# Designing a minibinder against a TusA family sulfurtransferase

The target was a sulfurtransferase TusA family protein from Cyanobacteriota.

Target sequence: MPNPDLDLRGVPCPLSFVRAKLYLEQVPTGTQTVLWVDLGEPVEQVPHSLRTDGYGVAVTPAVDYGVLTVQKS

Starting binder sequence: SNEEKKKKIKELVEILLEEIEKVIEKQGGKFDIEKVAKIVNRKIDKIFKNVSKMSDAEIVNALLKIIKKVLAQ

A model of the two together, with the target as the first chain:
Amino acid sequence: MPNPDLDLRGVPCPLSFVRAKLYLEQVPTGTQTVLWVDLGEPVEQVPHSLRTDGYGVAVTPAVDYGVLTVQKS
Amino acid sequence: SNEEKKKKIKELVEILLEEIEKVIEKQGGKFDIEKVAKIVNRKIDKIFKNVSKMSDAEIVNALLKIIKKVLAQ
Repeated sequence: MPNPDLDLRGVPCPLSFVRAKLYLEQVPTGTQTVLWVDLGEPVEQVPHSLRTDGYGVAVTPAVDYGVLTVQKS
Repeated sequence: SNEEKKKKIKELVEILLEEIEKVIEKQGGKFDIEKVAKIVNRKIDKIFKNVSKMSDAEIVNALLKIIKKVLAQ
């Protein structure tokens, strides 16, 4: 199975999008980052939080979690 | 209500500062969480004049900007 750059399964909001944002602050501009999040609130709220801060986010469902591909421009 | 929103904002500050402390400590730095929390809490009153219509994600983004300014000093 592929590994994410940051696995946030089991992490509820707001902690899920807090951790996502802090991780992305440290990645180089111009890279893609793959996150895994729980379905339900995190798969809706983490992309919203990141898009609000200007990240590009593509959401792809897996069987029982969400895959977020985040572009830092 | 406004009181419930203020309580949530203080919880978000605690979550953010605890996660930031972990990042700084992993990098070998030091972080006076109590001192930073006092400064951030004084600035929250200015932000909260407009907070009643902000989502949790927008509040986290605004708080993170304040914390970064405090840490840059």

All structures here were modeled, and every effect on binding is a prediction rather than a measurement.

## Around target L22

The first design, V23S/L64D, showed a large predicted loss against the starting sequence. Binder V23 on helix 1 had only grazed target Q26, while binder L64 on helix 3 had rested lightly against target K21, L22 and E25. The variant could not be placed reliably on the target. An aspartate near target E25 may have been repelled, though the serine could also have contributed.

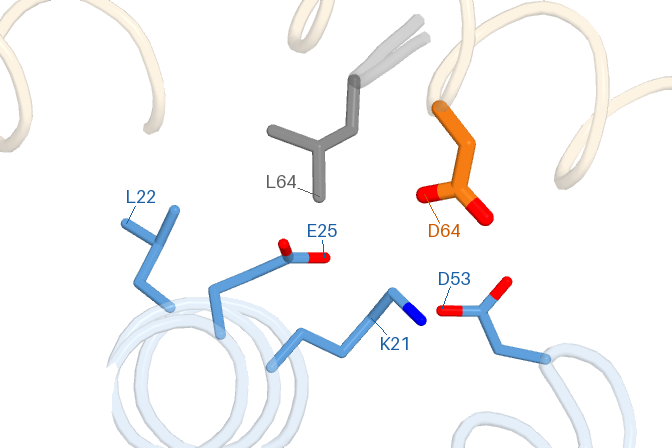
L64D overlaid on the earlier pose, with the old side chain in gray, the new one in orange, and target K21, L22, E25 and D53 in blue. Throughout, dashed lines are the polar contacts of just the one model drawn; the text follows the consensus of the predictions, so the two can differ.

The starting binder remained the parent sequence, and introducing I20Q reduced its predicted binding. The isoleucine had packed against target L22, whereas glutamine hardly reached it. New contacts appeared elsewhere: binder V23 packed against target Q26, and binder Q27 and N61 hydrogen-bonded to target Q26 and D53, respectively. These apparently did not make up for the weakened hydrophobic contact.

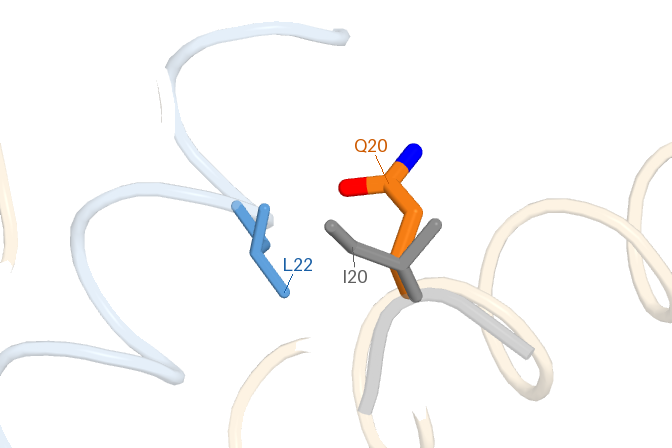
I20Q beside target L22.

## Target V18, R19 and their neighbors

With E19Q/A57E, predicted affinity was much lower. Binder E19 had lain against target L15, V18 and R19 and formed a salt bridge with the arginine, while binder A57 had touched target S49. No dependable complex emerged. The design removed a charge at one site and added a larger, charged side chain at another, and either could have been costly.

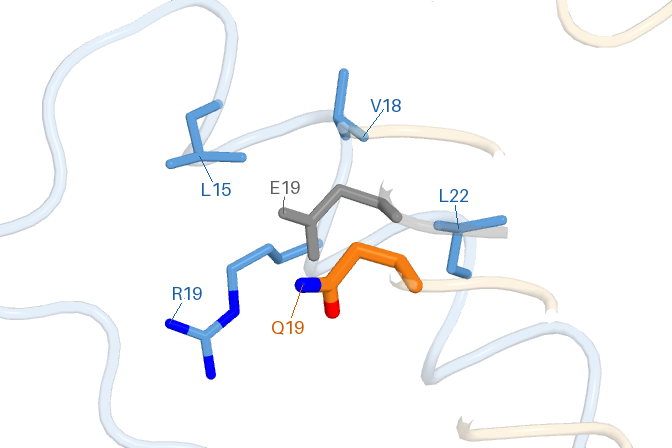
The E19Q substitution of E19Q/A57E, with target L15, V18, R19 and L22.

E19Q alone scored far below the parent sequence. Its binding mode was also uncertain, so A57E was not needed to disrupt the modeled interface. Glutamine has nearly the shape of glutamate but no charge, which suggests that the salt bridge to target R19 mattered.

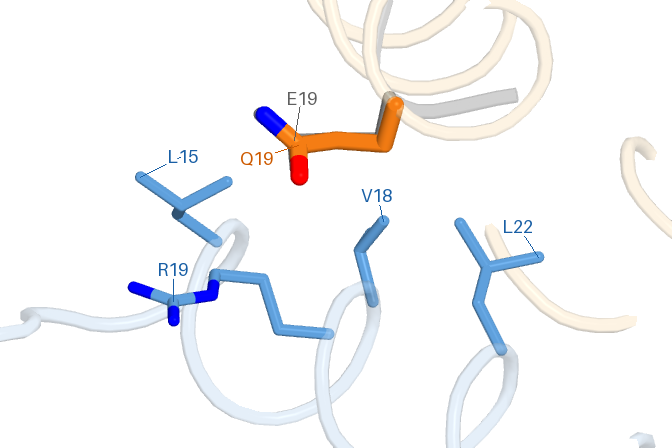
E19Q alone, facing target L15, V18, R19 and L22.

Next came E19L, which sharply reduced predicted binding and left no convincing bound arrangement. Leucine might in principle have preserved the packing against target L15 and V18, but it cannot form an ion pair with target R19. Neither a polar nor a hydrophobic neutral residue replaced E19 successfully, again pointing to its charge.

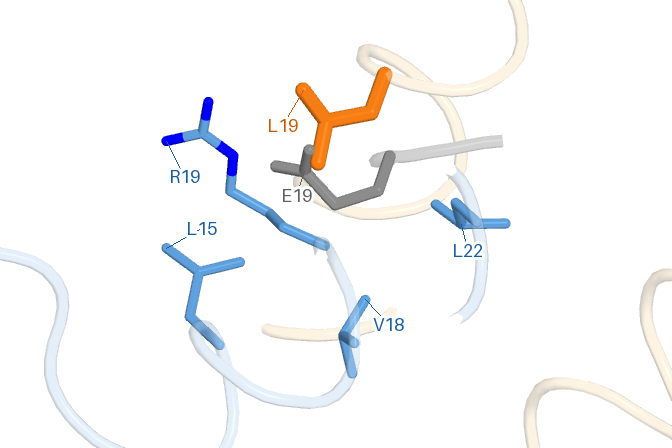
E19L near target L15, V18, R19 and L22.

The pair I15D/V60W was expected to hurt binding badly. Binder I15 had contacted target V18, and binder V60 had nestled among target F17, V18 and K21. With no trustworthy model of the new complex, two explanations remained open: aspartate put a charge against a nonpolar surface, or tryptophan overfilled a space suited to valine.

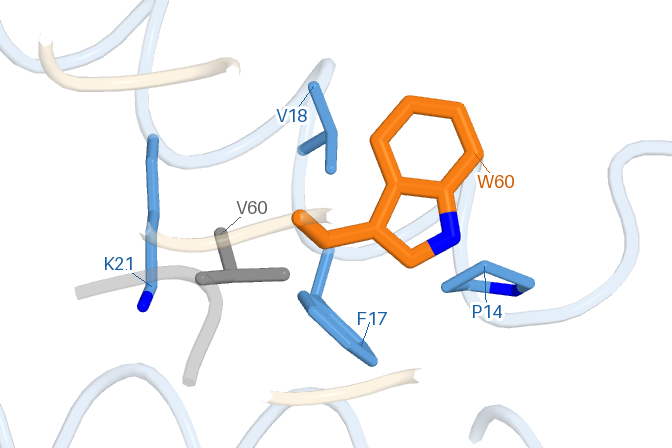
V60W among target P14, F17, V18 and K21.

E19Q/V60I brought a large predicted loss, and its position on the target was unresolved. It removed the charge facing target R19 and added one carbon beside target F17, V18 and K21. Because E19Q had already been so damaging alone, this design revealed little about isoleucine at binder position 60.

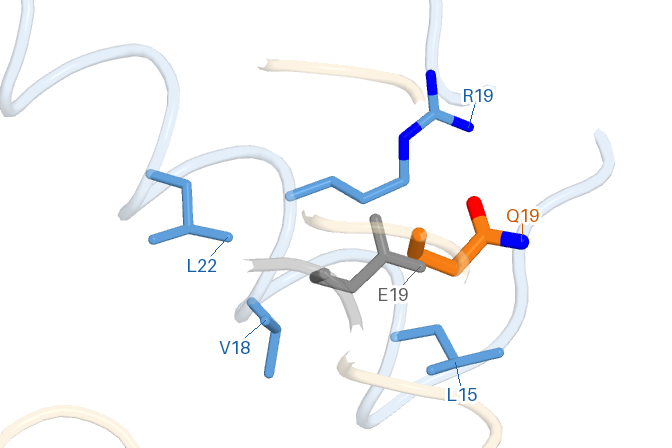
The E19Q substitution of E19Q/V60I, with target L15, V18, R19 and L22.

For V60Q by itself, predicted affinity was far lower than for the parent sequence. No reliable contacts could be assigned to the glutamine. Valine had offered a compact nonpolar surface to target F17, V18 and K21, and a longer side chain ending in an amide probably suited that site in neither shape nor polarity.

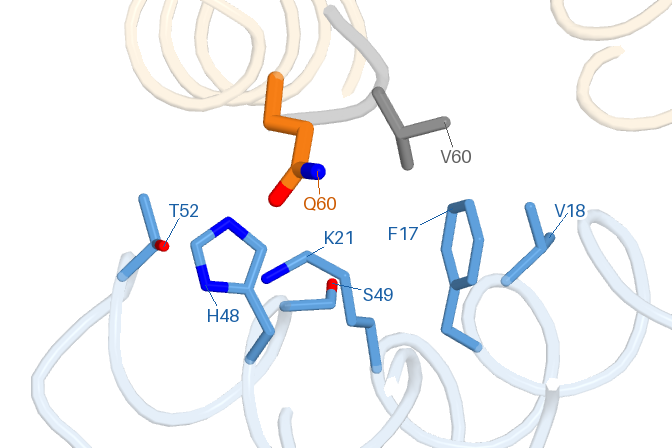
V60Q overlaid on the parent pose, with target F17, V18, K21, H48, S49 and T52.

Predicted binding was also greatly reduced by L16W. Binder L16 had packed against target V18, as had binder I15, E19 and V60. The tryptophan variant found no well-defined placement, plausibly because its rigid double ring did not fit into such a crowded area.

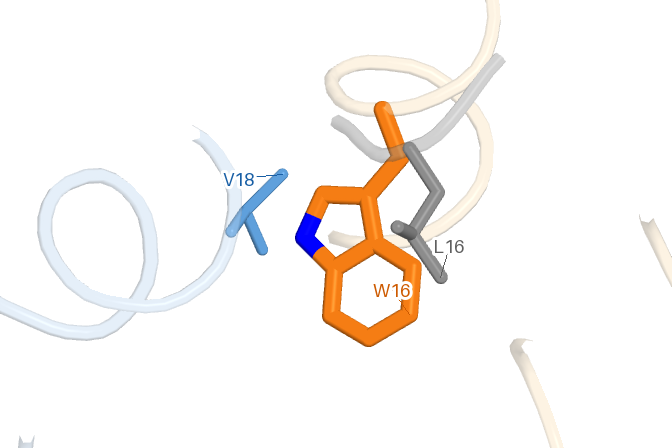
L16W overlaid on the parent pose beside target V18.

## Helix 3 and the surface opposite it

K22Y/L64F scored below the parent sequence. Binder K22 had sat near the like charge of target R19, and tyrosine removed that pairing without making a lasting contact. Binder F64 packed against target K21 and L22, which leucine had only brushed, and binder Q27 gained a hydrogen bond to target Q26. These changes look favorable, so the contacts did not explain the loss.

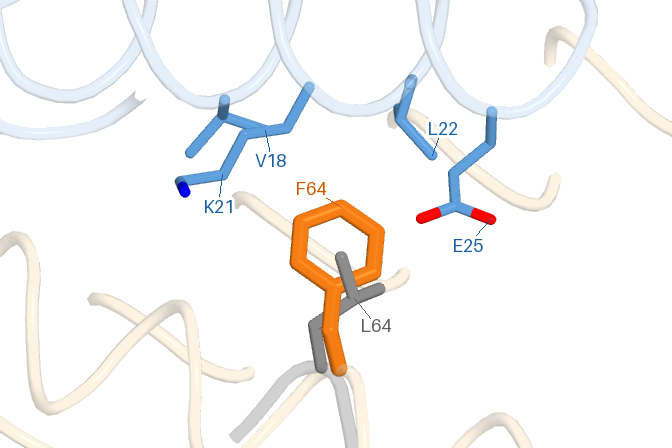
L64F with target V18, K21, L22 and E25.

A57V improved predicted binding and was carried forward in the new parent sequence. Alanine had reached only target S49, but valine packed against target F17, H48 and S49. Its two extra methyl groups probably filled space that alanine had left open. Elsewhere, binder Q27 gained a hydrogen bond to target Q26, and binder I15 lost its packing against target V18.

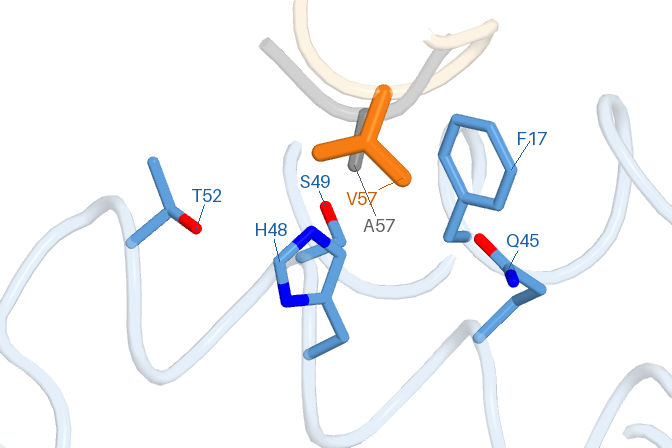
A57V among target F17, Q45, H48, S49 and T52.

On this V57 background, I15M/V60T gave a large predicted loss. In the new parent sequence, binder I15 only skimmed target L15, and binder V60 rested on target F17 and V18. The variant yielded no credible complex. Threonine resembles valine with a hydroxyl in place of one methyl, so polarity at position 60 was a reasonable suspect after V60Q, although it was not tested separately.

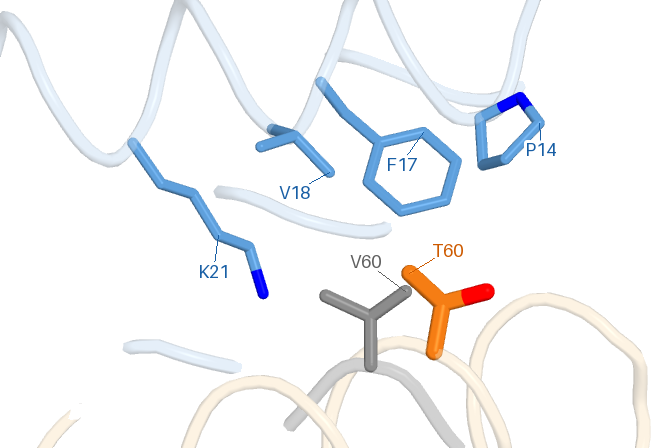
V60T facing target P14, F17, V18 and K21.

Predicted affinity was much lower with V57I/L64P, and the bound geometry became uncertain. Binder V57 had contacted target F17, H48 and S49, and binder L64 had packed against target K21 in this background. Proline lacks the backbone NH needed for helical hydrogen bonding and may have distorted helix 3. Crowding by the larger isoleucine could not be excluded.

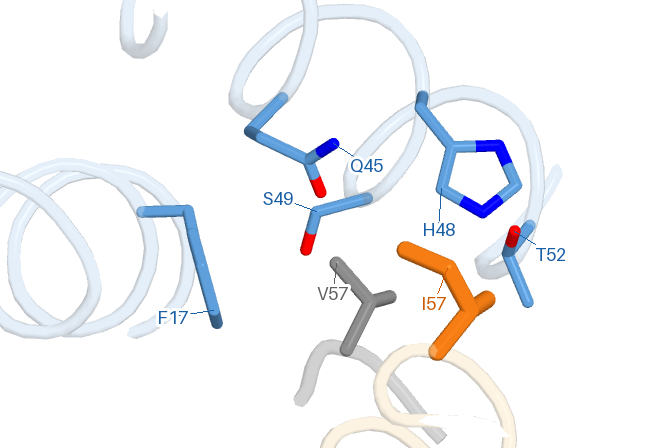
V57I overlaid on the parent pose, with target F17, Q45, H48, S49 and T52.

## The target helix from P14 to L22

I15T/D56F scored far below the parent sequence. Both original residues had made only glancing contacts, binder I15 with target L15 and binder D56 with target F17. An aromatic ring beside F17 might seem attractive, but no reliable complex supported that pairing, and the slight original contacts did not account for so large a drop.

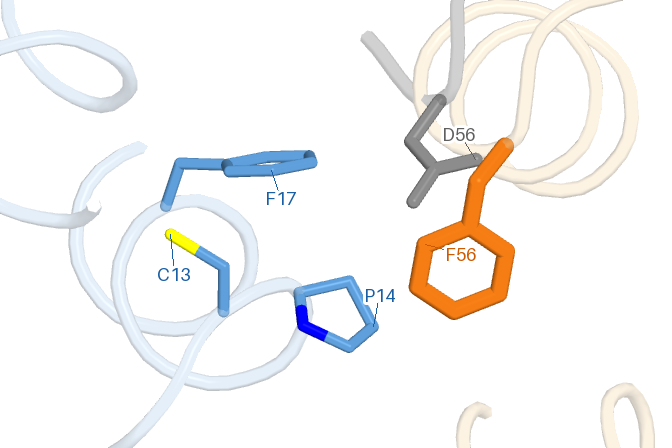
D56F near target C13, P14 and F17.

Combining I20M/V60N was expected to hurt binding severely. Binder I20 had covered target L22 and binder V60 had covered target F17 and V18, while their replacements could not be positioned with confidence. Asparagine fit the pattern of polar residues faring poorly at position 60, but the flexible methionine may have shared the blame.

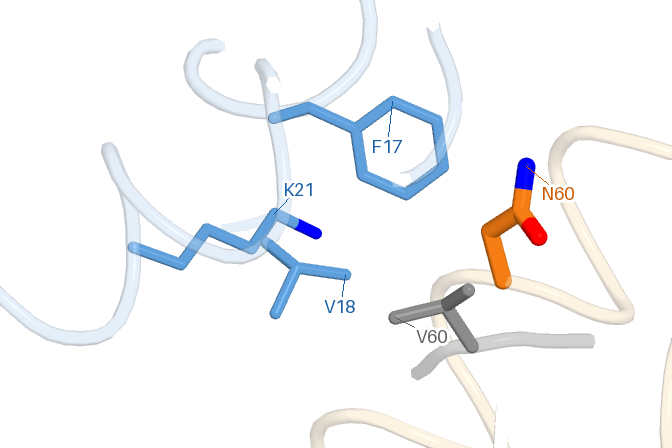
V60N against target F17, V18 and K21.

I15M/A62V produced a large predicted gain, and both substitutions were kept. Where binder I15 had only skimmed target L15, methionine packed against target P14, L15 and V18. Its longer, unbranched chain probably reached this hydrophobic patch more easily. Binder position 62 made no persistent target contact as either alanine or valine. M15 was therefore the more visible explanation, but an indirect contribution from V62 remained possible. The result also strengthened the suspicion that threonine caused the earlier I15M/V60T loss.

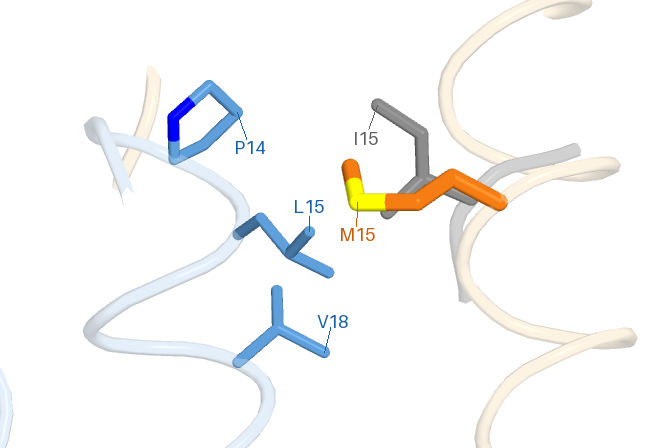
I15M beside target P14, L15 and V18.

## The whole interface

The best design overall carried I15M/V57 together with V62, making its full set of substitutions I15M/A57V/A62V. Its predicted affinity was much higher than that of the starting binder, and its interface was modeled with confidence.

Final binder sequence: SNEEKKKKIKELVEMLLEEIEKVIEKQGGKFDIEKVAKIVNRKIDKIFKNVSKMSDVEIVNVLLKIIKKVLAQ

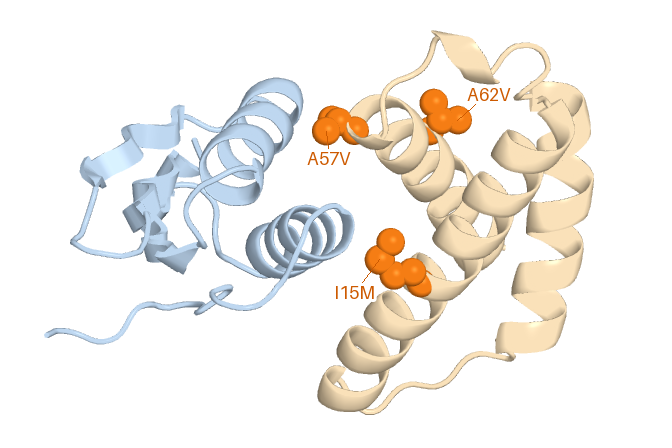
The final complex, with the target in pale blue, the binder in pale orange, and the side chains changed by I15M/A57V/A62V as orange spheres.

The predictions favor closely fitted hydrophobic side chains over target P14, L15, F17, V18 and L22. On binder helix 1, these are L12, a long and flexible M15, L16 and I20. On binder helix 3, they are compact valines at 57 and 60, with V57 extending the packing to target F17 and H48 as well as S49.

Among polar contacts, the strongest evidence supports a negative charge at binder position 19, opposite target R19. The final model also pairs binder Q27 with target Q26, binder N61 with target K21, and binder K68 with target E25, though none of those binder positions was varied.

The predictions argue against neutralizing binder E19, placing polar residues at binder positions 20 or 60, or putting tryptophan at 16. Tryptophan at 60 and aspartate or proline at 64 also look risky, but were seen only alongside other substitutions.